Scientist: What is the target?

Colleague: An anti-sigma factor antagonist from Muribaculaceae, possibly one domain of the full protein. Proteins of this family help control which sigma factors are free to direct transcription.

Scientist: These are the two starting sequences, with residues numbered sequentially along each chain.

Target: MNVYLTQTGNHFDVAVSGNVDTQTAPEFINAVEPLRVLKNGSICIDCQRMEYISSTGLRAFVILLKTAKANNTTLIIKNLVPTVKELFDITGFSHIFSIE

Starting nanobody: QVQLVESGGGLVQAGGSLRLSCAASGSDSINDEMGWYRQAPGKQRELVATISNRGRINYADSVKGRFTISRDNAKNTVYLQMNSLKPEDTAVYYCRHTEFGTSYEVRYWGQGTQVTVSS

Modelled complex:
Amino acid sequence: MNVYLTQTGNHFDVAVSGNVDTQTAPEFINAVEPLRVLKNGSICIDCQRMEYISSTGLRAFVILLKTAKANNTTLIIKNLVPTVKELFDITGFSHIFSIE
Amino acid sequence: QVQLVESGGGLVQAGGSLRLSCAASGSDSINDEMGWYRQAPGKQRELVATISNRGRINYADSVKGRFTISRDNAKNTVYLQMNSLKPEDTAVYYCRHTEFGTSYEVRYWGQGTQVTVSS
Repeated sequence: MNVYLTQTGNHFDVAVSGNVDTQTAPEFINAVEPLRVLKNGSICIDCQRMEYISSTGLRAFVILLKTAKANNTTLIIKNLVPTVKELFDITGFSHIFSIE
Repeated sequence: QVQLVESGGGLVQAGGSLRLSCAASGSDSINDEMGWYRQAPGKQRELVATISNRGRINYADSVKGRFTISRDNAKNTVYLQMNSLKPEDTAVYYCRHTEFGTSYEVRYWGQGTQVTVSS
């Protein structure tokens, strides 16, 4: 699992690759610390290379969304692969996140 | 959160010199790379020079022998000495700070400083 963050002004472009599961979720949470403190900004998370997400991983994304909303920061998820998109659909998270 | 402040840009005649500075604050990383990129109007942003915290240096071919990158770790500041400037060096110069972790990479961009080289 790898996370690539690029900040320009008050915007982050983020790429996530590999698996976000119970074993990697702590690393993911640590890696996205700069996003959690961003105020009045924007975040775009490209999940094209994220192959798997567990329930622990989904909870980490929900926490990030809640923190972004509290900080008046927008968050968009894009390029969910079909298997992961199905997980978002089945769990109902497709209605919570802005997905492109 | 890392903040980058560039300075030292301006207007200079061809053949002249400028020194750019970029001070980074809020970084406590022990594995990083600082550098300079430039973007001329209508062109893509391109690499100029980079220096790691361990002193590994890279230059774009177009600036080798004319530009020198250096770093003061005590001030967390990177410098670009630009000599023998040409009109083609005219661009906005951006500082970039990149921090490396085990499972992540974070890139921070400065707001840029204008360099204009008149003929």

Where does the nanobody sit?

Colleague: Mostly along the target strand running from Val3 to Gln7, with a helix containing Glu27 and Ala31 beside it. The nanobody's CDR3 lies against that strand and pairs with it backbone to backbone: Ser103 and Glu105 with target Val3, Glu105 and Arg107 with Leu5, Arg107 and the framework residue Trp109 with Gln7. Among the side chains, Ser103 hydrogen-bonds to target Glu27, Tyr104 rests on Val3 and Ala31, Glu105 on Tyr4, Val106 on Leu5, Arg107 on Thr6 and Tyr108 on Gln7. All of this, structures and binding effects alike, is model prediction and not experimental finding.

Scientist: Start near the end of CDR3. What does Y108P do?

Colleague: It is predicted to bind far worse, so the parent sequence stays as it is. Tyr108 lies against target Gln7, whereas the proline has no reliable predicted placement. Proline lacks the backbone N-H that strands use for pairing, which may be disruptive in a loop that pairs this way.

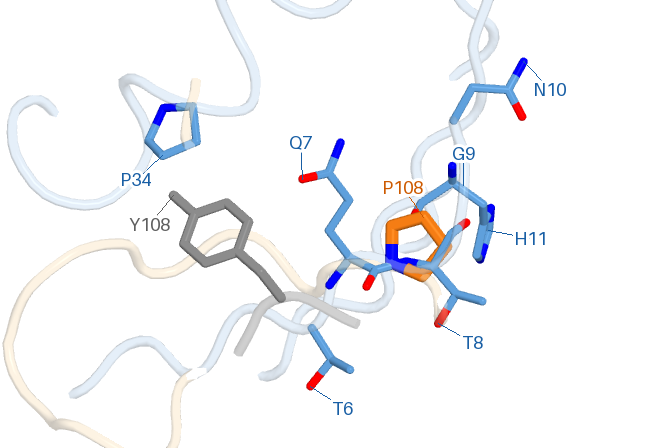
Y108P laid onto the earlier design's pose, with the old side chain gray, the new one orange and target residues, including Gln7 and Pro34, blue. The close-ups each come from a single predicted structure, whose polar contacts are dashed; the text follows the consensus of the predictions, so the two can differ.

Scientist: And Y108N, a polar side chain at the same position?

Colleague: Computed binding goes down sharply here too, and the parent sequence is kept. The asparagine cannot be placed with confidence, so the tyrosine's contact with target Gln7 has no dependable replacement. A likely factor is that asparagine is smaller and has no aromatic ring.

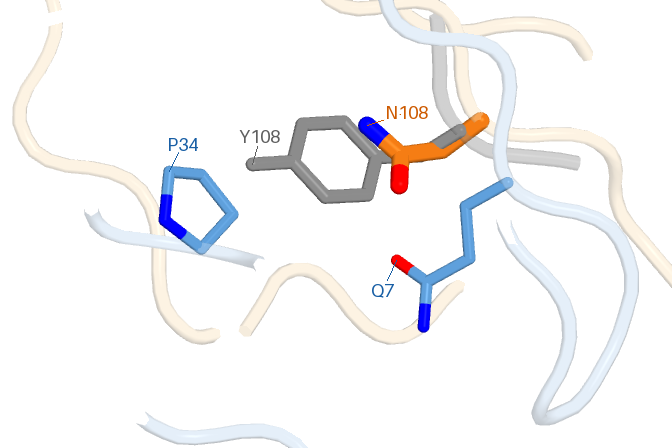
Y108N near target residues Gln7 and Pro34.

Scientist: Glu105 is in the middle of CDR3. What about E105W?

Colleague: That design is predicted to bind far worse and is not carried forward. Yet the listed contacts survive: Trp105 still pairs with the backbone of target Val3 and Leu5 and still lies on Tyr4. The contacts therefore don't explain the drop; the sheer size of tryptophan may be the problem.

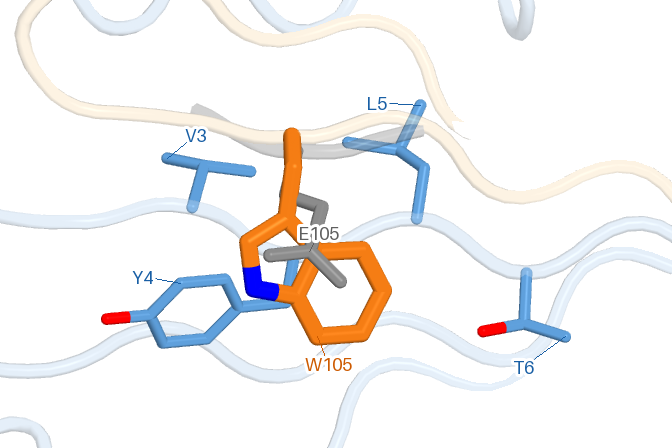
E105W beside target residues Val3, Tyr4, Leu5 and Thr6.

Scientist: Back to 108. Y108F keeps the ring and removes only the hydroxyl.

Colleague: Even so, computed binding falls a long way, and the parent sequence is unchanged. Phe108 has no trustworthy placement against target Gln7. The ring alone seems not to be enough, which hints that the polar hydroxyl matters, though no recorded contact shows how.

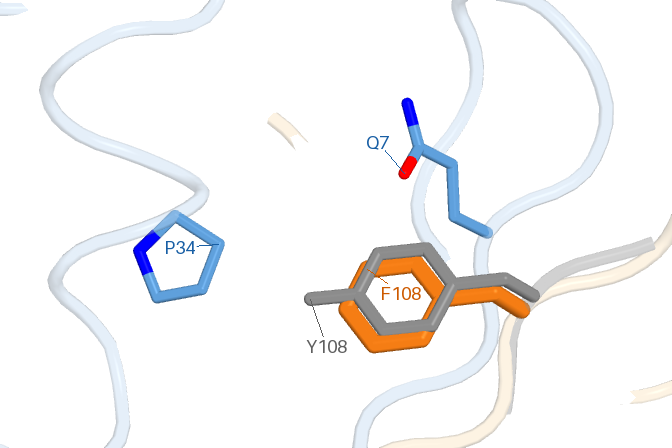
Y108F near target residues Gln7 and Pro34.

Scientist: Next, two mutations together at the start of the contact region in CDR3: T102I and S103D.

Colleague: The pair is predicted to bind far worse, and neither mutation is kept. In the parent sequence, Thr102 only grazes target Asn2, while Ser103 pairs with the backbone of Val3 and hydrogen-bonds to Glu27. Neither new residue is placed reliably. Asp103 would bring a negative charge towards the negative Glu27, a plausible cause, but the two mutations can't be separated.

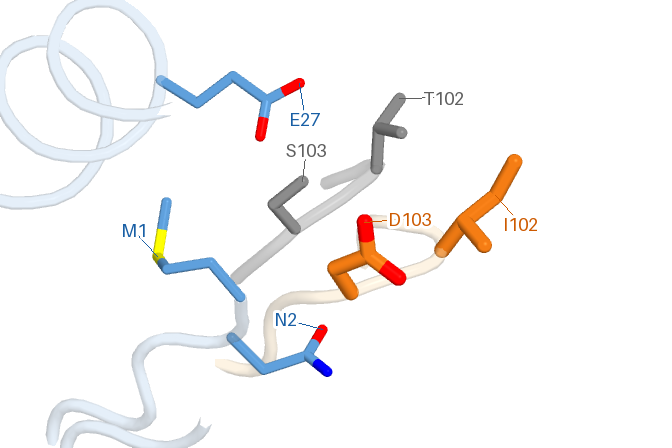
T102I and S103D laid onto the earlier design's pose, near target residues Met1, Asn2 and Glu27.

Scientist: What does R107Y do, further along CDR3?

Colleague: It is predicted to bind better, and Tyr107 joins the parent sequence. The listed contacts are the same before and after: backbone pairing with target Leu5 and Gln7, and a side chain resting on Thr6. Perhaps an uncharged side chain suits this spot better than arginine's positive charge.

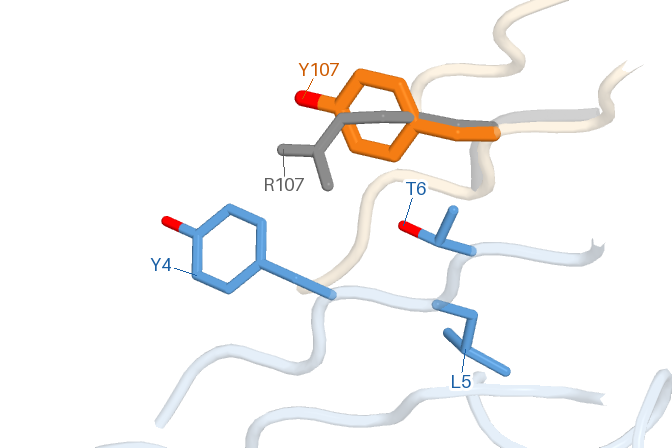
R107Y beside target residues Tyr4, Leu5 and Thr6.

Scientist: Now N31P in CDR1 together with T102R in CDR3.

Colleague: Computed binding goes up again, and both mutations are carried forward. Residue 31 has no steady target contact before or after. At 102, the threonine's light touch on target Asn2 becomes an equally light touch on Asn2 and Glu27, where arginine's positive charge could be favorable. Elsewhere, the nanobody's Gln1 gains hydrogen bonds to target Asn10 and to the backbone of Lys39, and packs against Leu38. Which mutation deserves the credit is unknown.

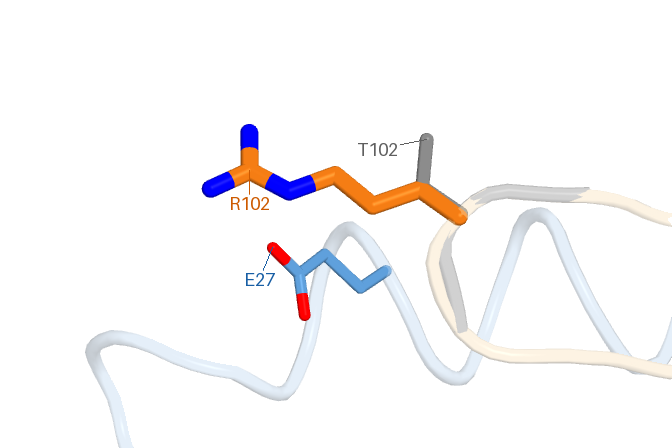
T102R, one of the paired mutations, near target residue Glu27.

Scientist: R54D in CDR2, combined with Y107R, which restores the original arginine?

Colleague: The combination is predicted to bind worse, so the parent sequence keeps Arg54 and Tyr107. Residue 54 has no steady contact either way. Arg107 retains the backbone pairing with target Leu5 and Gln7 and the packing on Thr6, but Tyr108 loses a contact it has in the parent sequence, with Phe12. The result agrees with an uncharged residue being preferred at 107, though R54D may contribute.

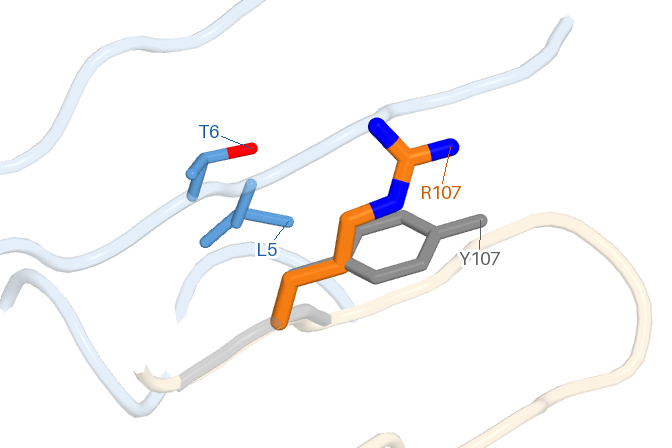
Y107R, from the design that also carries R54D, beside target residues Leu5 and Thr6.

Scientist: Y104A strips a large side chain from CDR3. What happens?

Colleague: Very little: predicted binding is about the same, and the parent sequence stands. Tyr104 packs on target Val3 and Ala31; Ala104 reaches only Ala31. The bulk of the tyrosine apparently contributes little here.

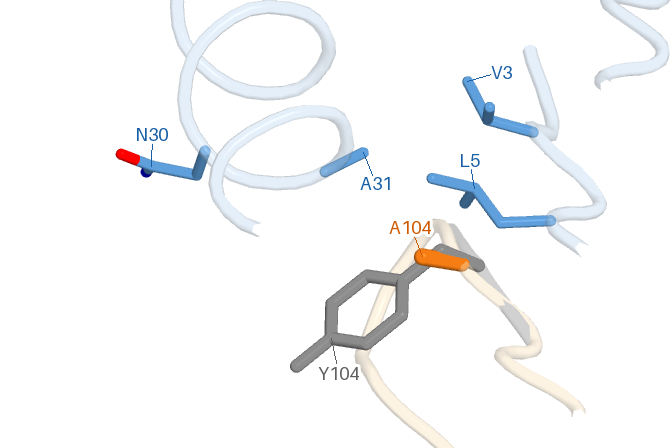
Y104A near target residues Val3, Leu5, Asn30 and Ala31.

Scientist: And Y108T, in the current parent sequence?

Colleague: Computed binding goes down, though less drastically than with the earlier mutations at 108. The tyrosine is retained. It packs on target Gln7 and Phe12, while Thr108 touches only Gln7; the contacts of Gln1 with Asn10, Leu38 and Lys39 vanish as well. Threonine has a hydroxyl but no aromatic ring, so it may simply be too small to cover Phe12.

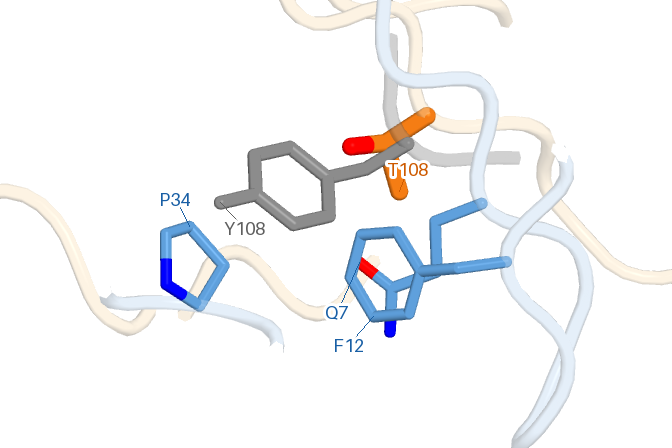
Y108T near target residues Gln7, Phe12 and Pro34.

Scientist: At 107, what about Y107V?

Colleague: No real change is predicted, and Tyr107 remains in the parent sequence. Val107 keeps the same backbone pairing with target Leu5 and Gln7 and still rests on Thr6. Both side chains are uncharged, which may be why either is tolerated.

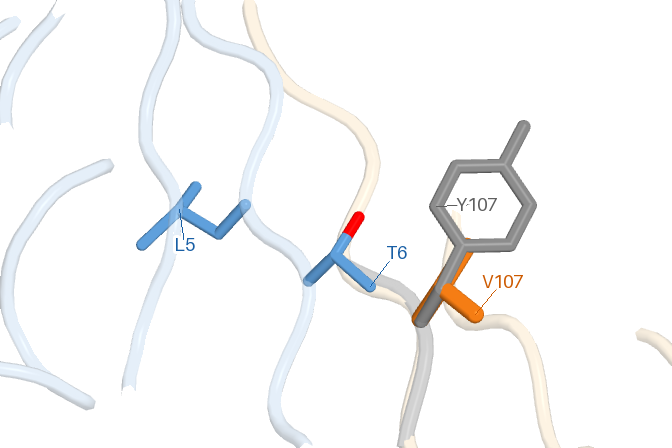
Y107V beside target residues Leu5 and Thr6.

Scientist: Y104L puts a greasy, mid-sized side chain at 104.

Colleague: It is predicted to bind far worse, and the parent sequence is kept. Leu104 actually touches more of the target than the tyrosine does, adding Leu5 to Val3 and Ala31. Meanwhile Gln1 loses its hydrogen bond to the backbone of Lys39, and Tyr108 its packing on Phe12. Those losses fit the direction of the result, but they hardly account for its size.

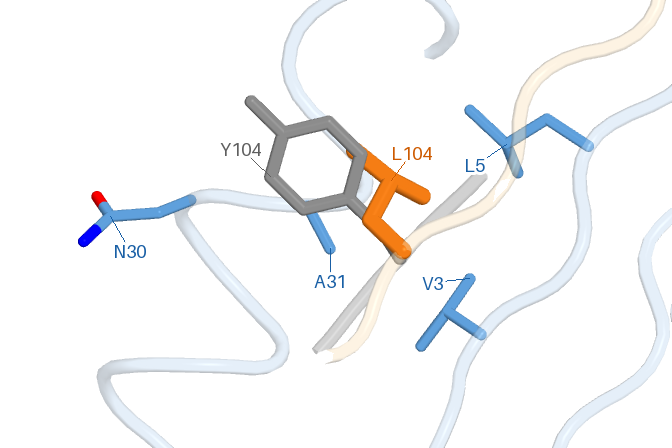
Y104L near target residues Val3, Leu5, Asn30 and Ala31.

Scientist: E105G removes the side chain at 105 altogether.

Colleague: Computed binding drops heavily, so Glu105 stays. The backbone pairing with target Val3 and Leu5 persists, but the packing on Tyr4 is gone. Glycine has no side chain to offer Tyr4 and makes the loop more flexible, either of which could hurt.

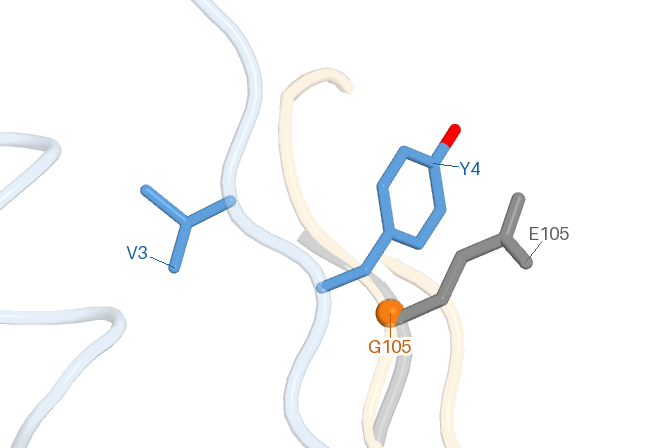
E105G beside target residues Val3 and Tyr4.

Scientist: What about E99Y, early in CDR3?

Colleague: This one is predicted to bind better, and Tyr99 enters the parent sequence. Neither the glutamate nor the tyrosine has a steady contact with the target, so the contacts offer no explanation.

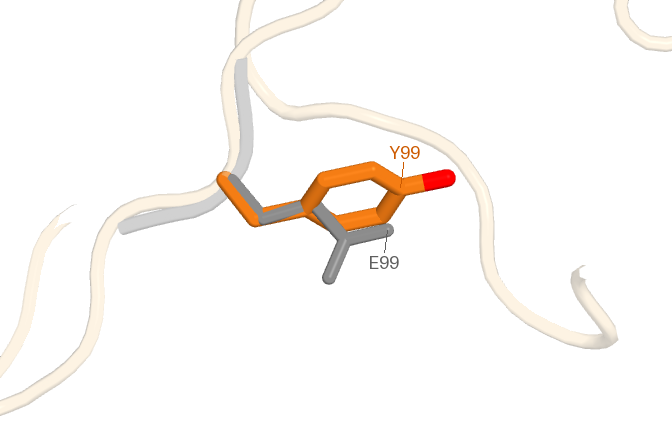
E99Y, with no target residue close enough to be drawn.

Scientist: Y107H and Y108R together?

Colleague: The pair is predicted to bind worse, and both tyrosines are retained. His107 preserves the pairing with target Leu5 and Gln7 and the packing on Thr6. Arg108 hydrogen-bonds to Gln7 and packs on it but gives up Phe12, while the nanobody's Gln3 gains a hydrogen bond to Asn10. The new polar contacts may not make up for the lost aromatic one, although the two mutations are not tested apart.

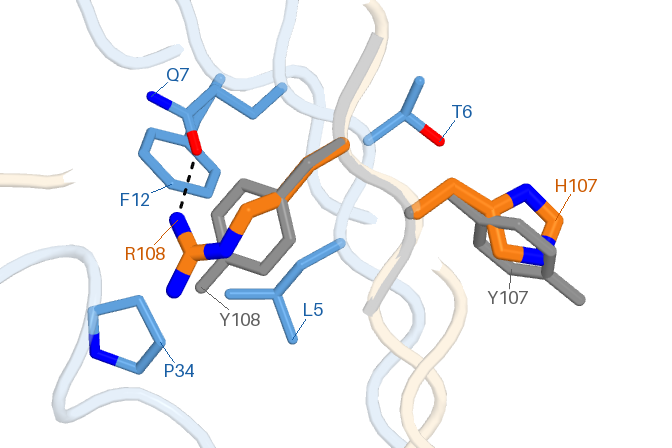
Y107H and Y108R near target residues Leu5, Thr6, Gln7, Phe12 and Pro34.

Scientist: S103K with E105L?

Colleague: Computed binding goes down by a large margin, and neither mutation is adopted. Lys103 still pairs with the backbone of target Val3, but the hydrogen bond from Ser103 to Glu27 disappears. Leu105 keeps every listed contact of the glutamate, with Val3, Leu5 and Tyr4. The lost hydrogen bond is one possible reason, but the share of each mutation is unknown.

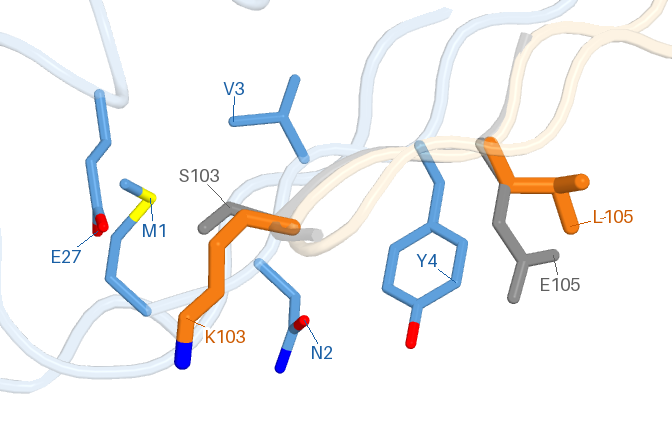
S103K and E105L near target residues Met1, Asn2, Val3, Tyr4 and Glu27.

Scientist: And E105V by itself?

Colleague: Predicted binding is about the same, so the parent sequence does not change. Val105 pairs with target Val3 and Leu5 and packs on Tyr4, just as the glutamate does. A negative charge therefore seems unnecessary at this position.

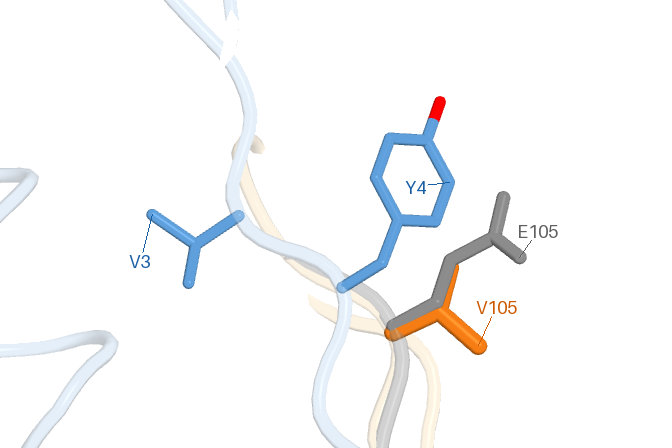
E105V beside target residues Val3 and Tyr4.

Scientist: Which sequence is the best overall, then?

Colleague: The parent sequence as it now stands, with N31P, E99Y, T102R and R107Y. It is predicted to bind far better than the starting nanobody.

Final nanobody: QVQLVESGGGLVQAGGSLRLSCAASGSDSIPDEMGWYRQAPGKQRELVATISNRGRINYADSVKGRFTISRDNAKNTVYLQMNSLKPEDTAVYYCRHTYFGRSYEVYYWGQGTQVTVSS

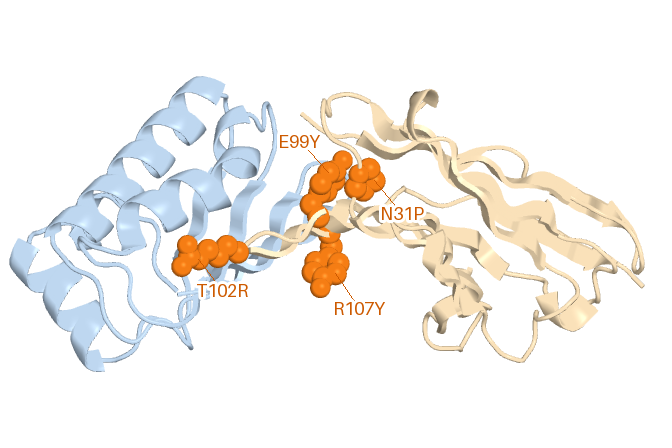
The whole final complex, with the target pale blue, the nanobody pale orange and the side chains that differ from the start as orange spheres.

Scientist: What does this target want from a binder?

Colleague: Above all, the predictions favor a CDR3 that pairs with the strand from Val3 to Gln7. That pairing isn't sufficient, though, since several much weaker designs retain it. At 108 they favor tyrosine, set against target Gln7 and Phe12; every substitution there does worse, including phenylalanine, although arginine is tried only alongside Y107H. At 107, over Thr6, tyrosine and valine look equivalent and preferable to arginine. At 105, facing Tyr4, glutamate or valine serves, while glycine and tryptophan are best avoided; leucine is unresolved because it comes with S103K. At 103, serine by Glu27 is the safe choice, as aspartate and lysine appear only in poor pairs. At 104, tyrosine or alanine is accepted but leucine is not, a warning that extra greasy contact need not help. Arg102 near Glu27 and Pro31 are favored as a pair, and Tyr99 is favored for reasons the contacts don't reveal. Finally, it looks worthwhile to preserve the contacts of Gln1 with Asn10, Leu38 and Lys39, which appear in the improved design, though their own contribution is never isolated.